# Designing a minibinder against Ribonuclease 3

The target is the RNase III domain of Ribonuclease 3 from Oleidesulfovibrio alaskensis.

Target sequence: FEKLQDVLCYRFADVRLLETALTHSSYANERGTEIEHNERLEYLGDAVLELTVSEQLFTRFPEAREGQLTRMRARLVSKPSLAELARELKLDTYLLLGKGEESQGGRTRSSVLSDAFEAILGAIFLDGG

Starting binder sequence: QLKSVFSNAKVGKAGPSALMGLVRIALRRAGEDDPEDDNEKLAELLEFLEENWPRVVEAARRQ

Predicted structure:
Amino acid sequence: FEKLQDVLCYRFADVRLLETALTHSSYANERGTEIEHNERLEYLGDAVLELTVSEQLFTRFPEAREGQLTRMRARLVSKPSLAELARELKLDTYLLLGKGEESQGGRTRSSVLSDAFEAILGAIFLDGG
Amino acid sequence: QLKSVFSNAKVGKAGPSALMGLVRIALRRAGEDDPEDDNEKLAELLEFLEENWPRVVEAARRQ
């Protein structure tokens, strides 16, 4: 995970959080229900992403009205944009997928990639940022 | 102030790194329905992030 942490600009104190963020539910389901998967981290990461982007826009553009801030945020955090960033970070190469999900093209699916990116932000937040 | 903002976000340098990538993508995907003032502000944000975090810019360029 050294390269991925370099690209993320974050070094995990507990790298197991990063591993969980990269674990799709299909992988955990095939190996029994005791393996954590990324859905709860994605839930948390969605909020972290929204807060982080909102804070940066608010701070950087004190003269911008709420409508403009909301419009710009929506572009930045759209699922297609998150998936494109995830591909640029090569998150697809780090995913743990179940065999069925893999054969159905899950490694390249936009929703799988965008969820993994949000899960990584949730993991960073829990690790202490 | 920059420290305070990023500390409150609790994602360290990962937050600015991700934001820089998302801003670049948003500008690349800009269409006719995107107001020019919005695009100008996003471009200013990108320049600000690049100026203040050279390492983040370098890492983003290697992708």
């Amino acid at each position: 995970f050294e390269k991925l942490q370099d690209v993320l600009c974050y070094r995990f104190a507990d790298v197991r959080l990063l591993e969980t963020a990269l674990t799709h539910s299909s992988y955990a389901n095939e190996r029994g229900t005791e393996i954590e998967h990324n859905e709860r981290l994605e839930y948390l990461g969605d909020a972290v992403l929204e807060l982080t982007v909102s804070e940066q826009l608010f701070t950087r553009f004190p003269e911008a009205r709420e409508g403009q801030l909301t419009r710009m945020r929506a572009r930045l955090v759209s699922k297609p944009s998150l998936a494109e960033l995830a591909r640029e970070l090569k998150l697809d190469t780090y995913l743990l997928l179940g065999k069925g999900e893999e054969s159905q093209g899950g490694r390249t699916r936009s929703s799988v990639l965008s969820d993994a990116f949000e899960a990584i932000l949730g993991a960073i937040f829990l690790d202490g940022g | 102030q920059l420290k305070s903002v990023f500390s409150n976000a609790k994602v360290g340098k990962a937050g600015p790194s991700a934001l820089m990538g998302l801003v670049r993508i948003a500008l690349r995907r800009a269409g006719e329905d995107d107001p020019e003032d919005d695009n100008e502000k996003l471009a200013e944000l990108l320049e600000f992030l690049e100026e203040n975090w050279p390492r983040v810019v370098e890492a983003a360029r290697r992708q």

Every structure and binding outcome described here is computed, and none has been measured.

1. Q: With the starting binder as the reference, meaning the best design so far, what does L42W+F48S+V56Y+Q63A do? A: The predicted effect is strongly negative. In the reference, L42 in the binder's second helix rests against target M72 and L76, and F48 lies on target R60. The new design finds no reliable binding position. Tryptophan may be too bulky, and serine gives up an aromatic surface, but their effects cannot be separated from the other substitutions.

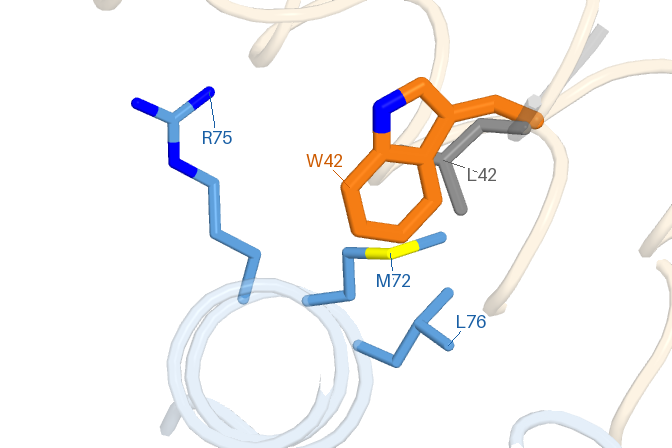
L42W beside target M72, R75 and L76, with the old side chain gray, the new one orange and target residues blue. Throughout, dashed lines are the polar contacts of just the one model drawn; the text counts only contacts that most of the models share.

2. Q: How does N8R+A9K+L22F+L27W compare with the reference? A: The modelled interaction gets much weaker. L22, in the binder's first helix, sits among target L76, S81, L82 and L85. Phenylalanine keeps these neighbors and adds target L49 and F117, while the other three positions make glancing contact at most. Touching more of the target does not guarantee a better design, and the contacts leave this loss unexplained.

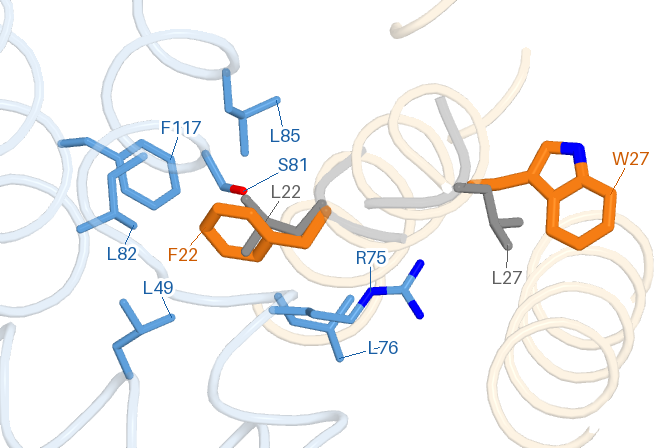
L22F and L27W with target L49, R75, L76, L82, L85 and F117.

3. Q: What happens with Q63F, at the binder's C-terminus? A: It is predicted to be tolerated, with no real gain. Glutamine has no lasting partner, whereas phenylalanine reaches target V7, E88 and L89. A contact made from a chain end may be too mobile to add much, and the reference stays as it is.

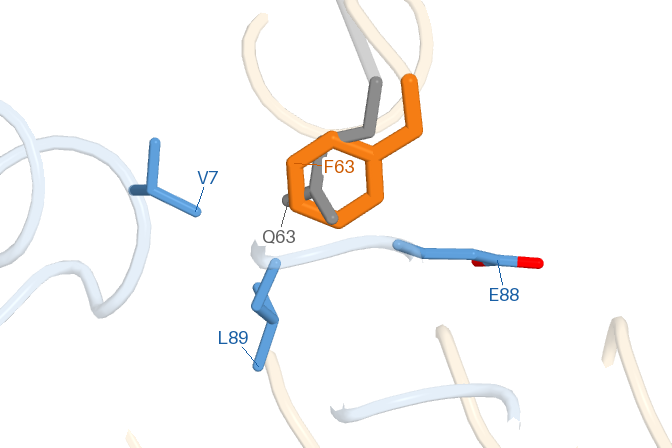
Q63F with target V7, E88 and L89.

4. Q: What is the effect of V5I+A14M? A: The pair is predicted to be harmless, but offers no advantage and is not kept. Binder position 5 stays off the target. Methionine at 14 retains alanine's contact with target I124 and extends to L8 and F117, so there seems to be room for a longer nonpolar side chain. Lost contacts with target C9 and V53 may offset the additions.

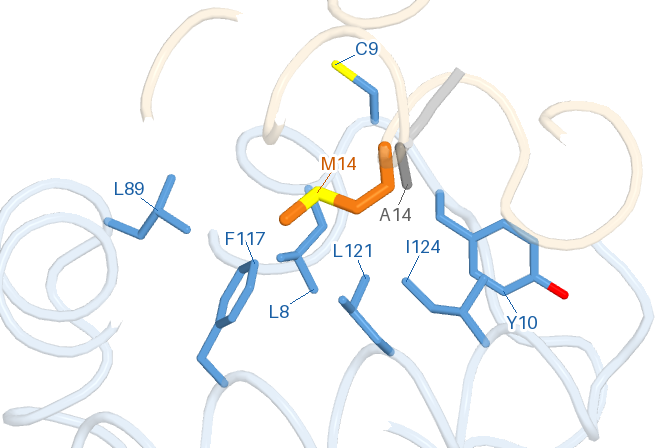
A14M with target residues including L8, F117 and I124.

5. Q: How does the binder respond to L22V+I25H? A: This design is predicted to be very damaging. Valine at 22 touches target L76 but no longer reaches S81, L82 or L85. Histidine at 25 keeps target S81 and E84 while losing L85 and E88. Both substitutions withdraw nonpolar surface from target L85, a plausible cause, although neither is tested alone.

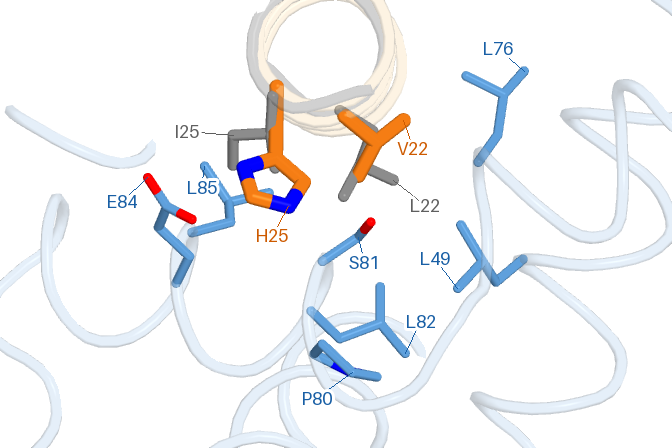
L22V and I25H with target L76, S81, L82, E84 and L85.

6. Q: What about I25W+L42F? A: The predicted effect is sharply negative. Binder I25 normally lies along the target helix bearing S81, E84, L85 and E88, and L42 meets target M72 and L76. With aromatic rings at both positions, no convincing complex forms. One or both sites may lack space for a larger, more rigid side chain.

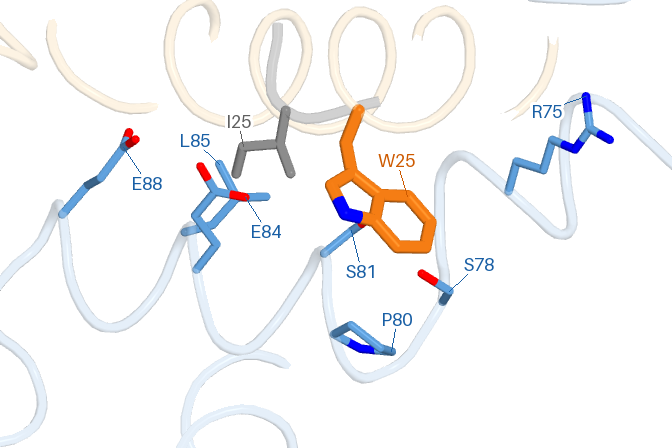
I25W with target residues including S81, E84, L85 and E88.

7. Q: What follows from N39E+L42Q+L45A+F48W, all in the binder's second helix? A: The modelled interaction becomes far weaker. In the reference, N39 hydrogen-bonds to target R75, while L42, L45 and F48 together cover target M72, L76, F61 and R60. The variant cannot be placed with any certainty. Making one leucine polar and shortening the other probably erodes the helix's hydrophobic face.

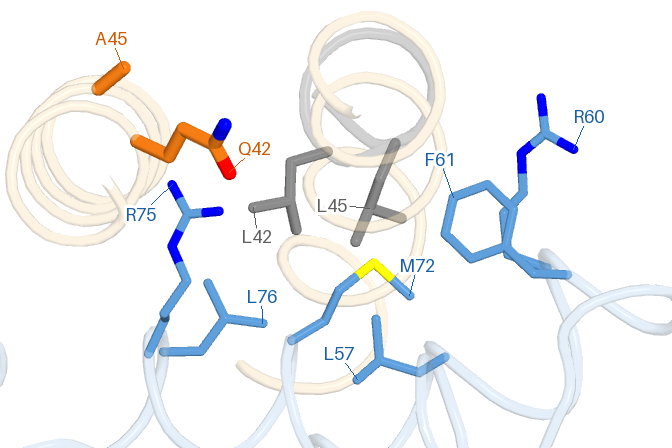
L42Q and L45A, laid onto the reference pose, with target R60, F61, M72 and L76.

8. Q: What does R29H do on its own? A: The predicted effect is neutral, so the reference stands. Arginine's salt bridge to target E84 becomes a hydrogen bond from histidine, and binder I25 slips away from target E88. Because this is a single substitution, it gives good reason to think that position 29 does not need that salt bridge.

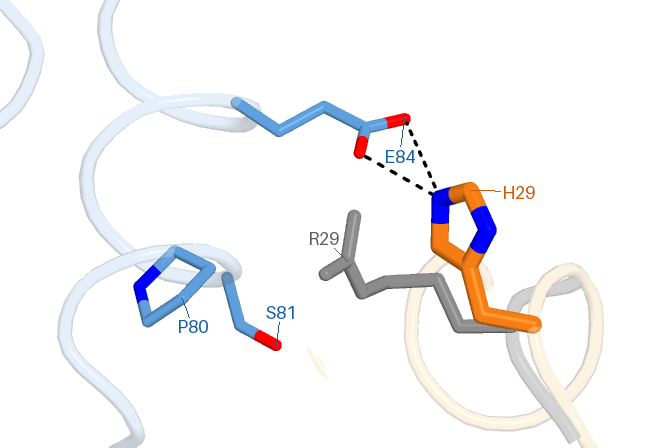
R29H with target P80, S81 and E84.

9. Q: How does A9P+G12F+R29N+A59R fare? A: The set is predicted to be tolerated, without earning a place in the reference. Asparagine at 29 hydrogen-bonds to target E84, as histidine does. Binder positions 9 and 12 lose only faint contacts with target F125 and G129, and 59 remains clear of the target. Their marginal role may explain why such large chemical changes matter so little.

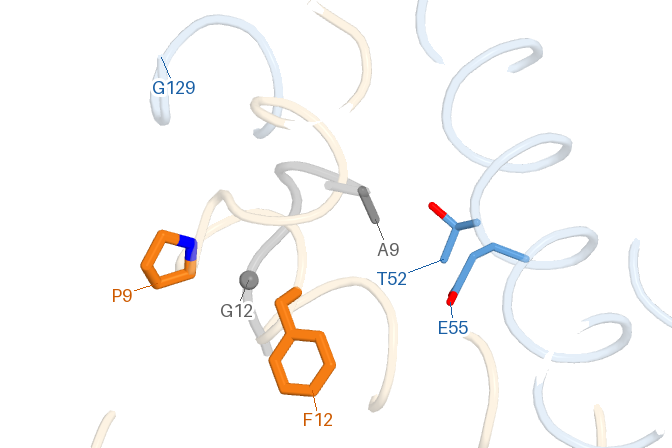
G12F and A9P with target T52, E55 and G129.

10. Q: What comes of K13L+R55E? A: The pair is predicted to be advantageous and becomes the new reference. Binder position 13 only grazes target C9 before and after, position 55 has no steady partner, and L19 loses touch with target V53. These contacts do not account for the gain. Both substitutions make the binder's net charge more negative, but any link to the outcome is conjecture.

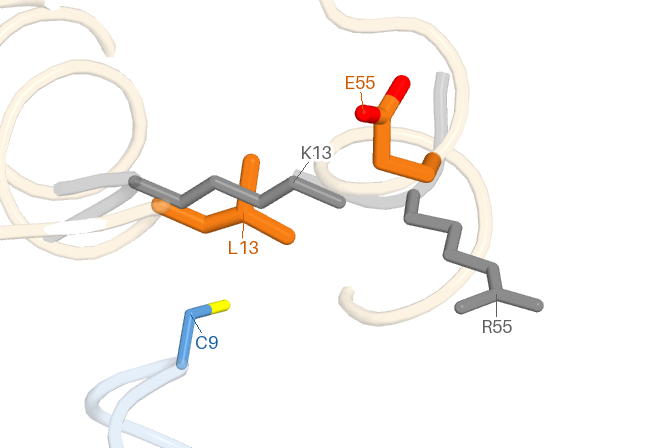
K13L and R55E, shown with target C9.

11. Q: Starting from this reference, what does F6Y+D38L do? A: It is predicted to be very harmful. Binder F6 lies against target T52 and Q56, contacts that tyrosine fails to hold. D38 hydrogen-bonds to target Q68 and forms a salt bridge with target R71; leucine stays beside both but can make neither bond. Binder K41 also loses its salt bridge to target E63. This polar patch seems to need matching chemistry, though F6Y may share the blame.

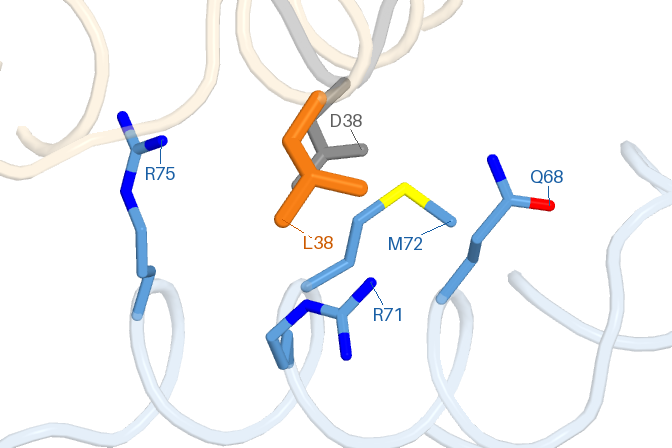
D38L with target Q68, R71, M72 and R75.

12. Q: Where does R29M leave the binder? A: The modelled interaction is essentially unchanged, and the substitution is not carried forward. Methionine leans against target E84 in place of arginine's salt bridge. Together with histidine and asparagine, it suggests that binder position 29 requires neither a positive charge nor a hydrogen bond.

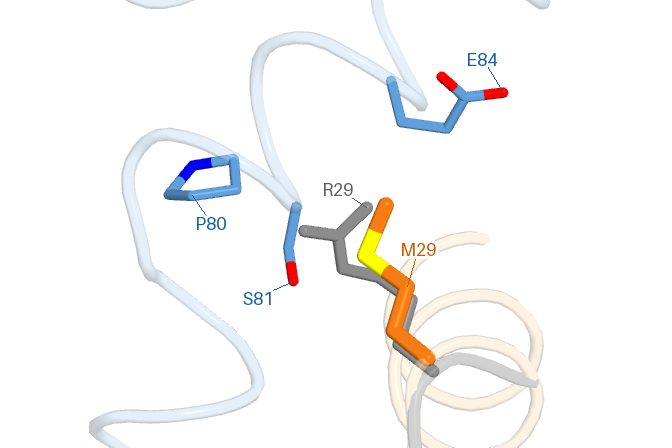
R29M with target P80, S81 and E84.

13. Q: What is the result of L19Y+Q63K? A: The predicted effect is negative. Tyrosine at 19 meets target Q56 just as leucine does, and lysine at 63 finds no partner. Elsewhere, binder V11 loses target I124 and binder S17 loses target C9. The larger ring may nudge the first helix out of place, although the pair does not isolate that effect.

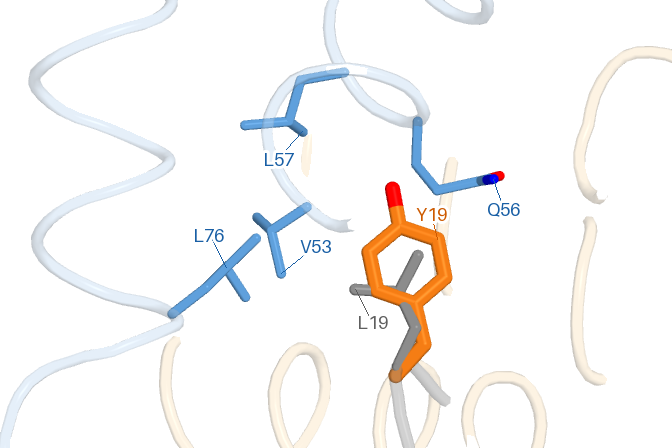
L19Y with target V53, Q56, L57 and L76.

14. Q: How does G15F affect the design? A: The modelled interaction gets stronger, and G15F joins the reference. Glycine has no side chain to offer, whereas phenylalanine reaches from the binder's first helix to target V48 and L121. Binder V11 also gains target G128, while K10 lets go of target F125. This substitution stands alone, so it earns the credit, most likely for covering a hydrophobic patch.

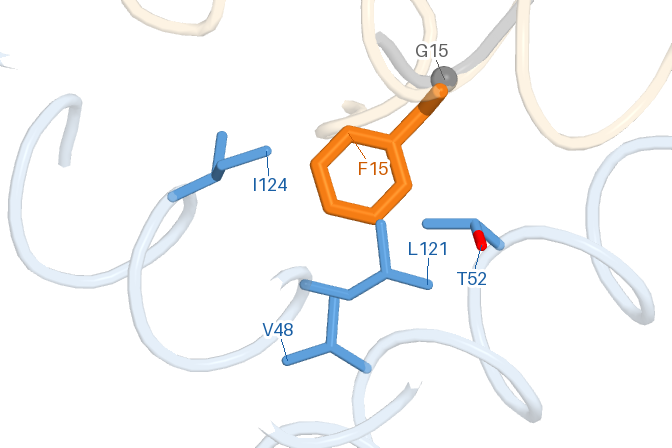
G15F with target V48, T52, L121 and I124.

15. Q: What does F6I+F15G+L22Y+L42Q bring? A: The combination is predicted to be severely damaging. It removes the ring that covers target V48 and L121, alters a loop residue touching target Q56, and puts polar groups where binder leucines meet target L82, L85, M72 and L76. No dependable pose emerges, so the simultaneous loss of several hydrophobic anchors is only a likely explanation.

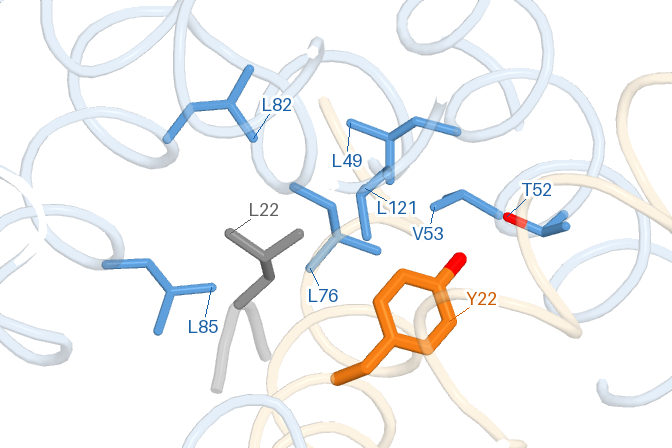
L22Y, laid onto the reference pose, with target L49, L76, L82, L85 and L121.

16. Q: How does L13I+D34E+D37E+L45Q turn out? A: The modelled interaction weakens greatly. In the reference, binder L13 shares a backbone hydrogen bond with target C9, D34 pairs with target R75, D37 bonds to target Q68, and L45 rests on target F61. The variant has no well-defined placement. L45Q changes the chemistry most, but lengthening the two acidic side chains could also upset their bonding geometry.

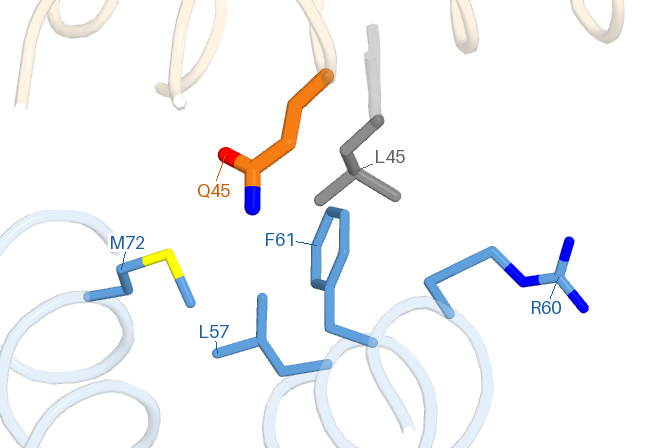
L45Q, laid onto the reference pose, with target L57, R60, F61 and M72.

17. Q: What happens with P16F+R29D+N39D+A43E? A: The predicted effect is positive, and all four substitutions enter the reference. Aspartate at 39 turns a hydrogen bond with target R75 into a salt bridge, joining binder D34 at that arginine. Aspartate at 29 gives up target E84, while 16 and 43 remain out of contact. Binder N8 also gains a hydrogen bond to the backbone of target G128. The new charge pair is an appealing explanation, but no design tests it alone.

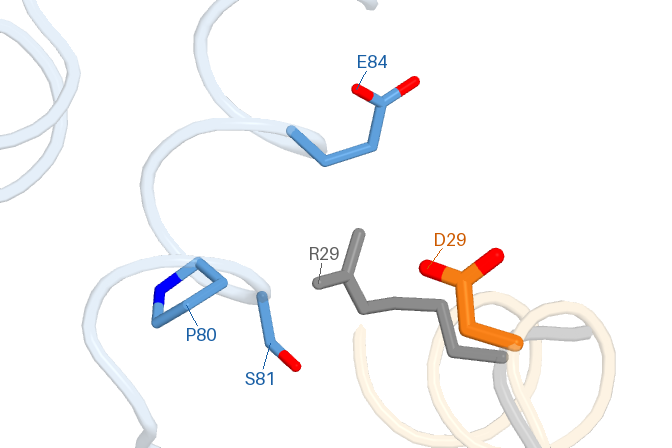
R29D with target P80, S81 and E84.

18. Q: What is the effect of L13A+F15Y+R28Y+D37L? A: This set is predicted to be harmful. Tyrosine at 15 preserves the ring's contacts and adds a hydrogen bond to the backbone of target L121. However, R28Y removes salt bridges to target E84 and E88, D37L removes the hydrogen bond to target Q68, and L13A loses target C9. Binder D34's salt bridge to target R75 also breaks. These losses probably outweigh anything gained at 15.

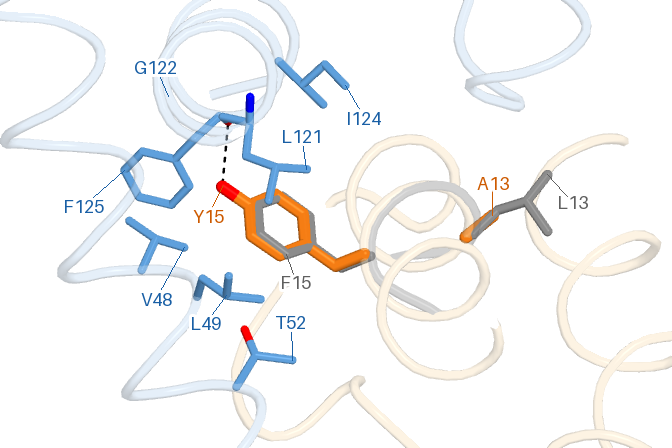
F15Y and L13A with target residues including V48, L49, T52 and L121.

19. Q: How does K10E+L42D compare with the reference? A: It is predicted to be highly damaging. Binder position 10 touches target Y10 with either side chain. Aspartate at 42 abandons target M72 and L76 for a salt bridge with R75, and binder A26 loses its backbone hydrogen bond to that arginine. A new charge pair appears to be a poor exchange for leucine's hydrophobic fit, though K10E may contribute.

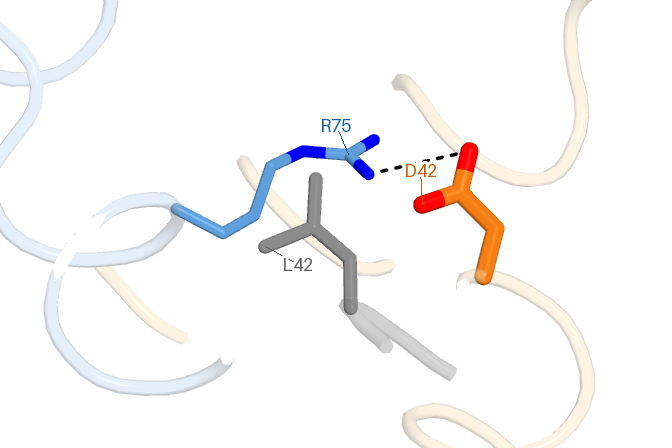
L42D with target R75, the old binder laid onto the new pose.

The best overall is design 17, which carries K13L+G15F+P16F+R29D+N39D+A43E+R55E. Its modelled interaction is much stronger than that of the starting binder.

Final binder sequence: QLKSVFSNAKVGLAFFSALMGLVRIALRDAGEDDPEDDDEKLEELLEFLEENWPEVVEAARRQ

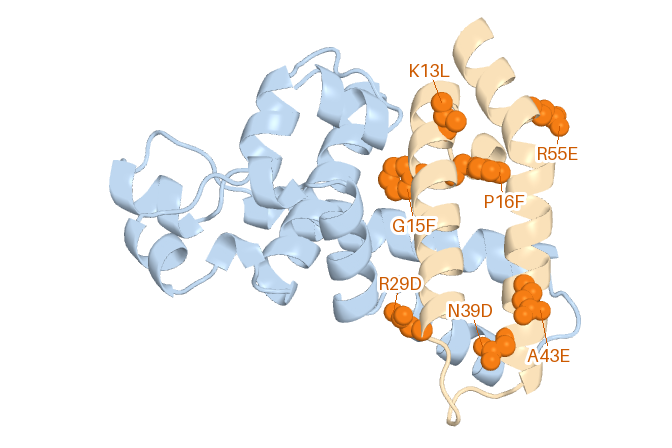
The whole final complex, with the target pale blue, the binder pale orange and side chains that differ from the start as orange spheres.

Against this target, the predictions favor hydrophobic anchors on both binder helices. The clearest evidence is for phenylalanine at 15, over target V48, T52 and L121. Medium-sized aliphatic side chains appear to suit the other anchors: L22 against target L49, L82 and L85, I25 against target L85, L42 against target M72 and L76, and L45 against target F61.

Around these anchors, the predictions favor complementary polar groups. Binder R28 pairs with target E84 and E88, and R24 also reaches E88. Aspartates at binder positions 34, 37, 38 and 39 engage target Q68, R71 and R75. Position 29 accepts varied chemistry, and extra bulk at 14 or 63 brings no predicted benefit.

The changes to avoid are inferred from combined substitutions, so each is less certain individually. The predictions favor keeping binder positions 22, 25, 42 and 45 close to their original size and nonpolar, keeping leucine over tyrosine at 19, and avoiding uncharged replacements at 28, 37 and 38.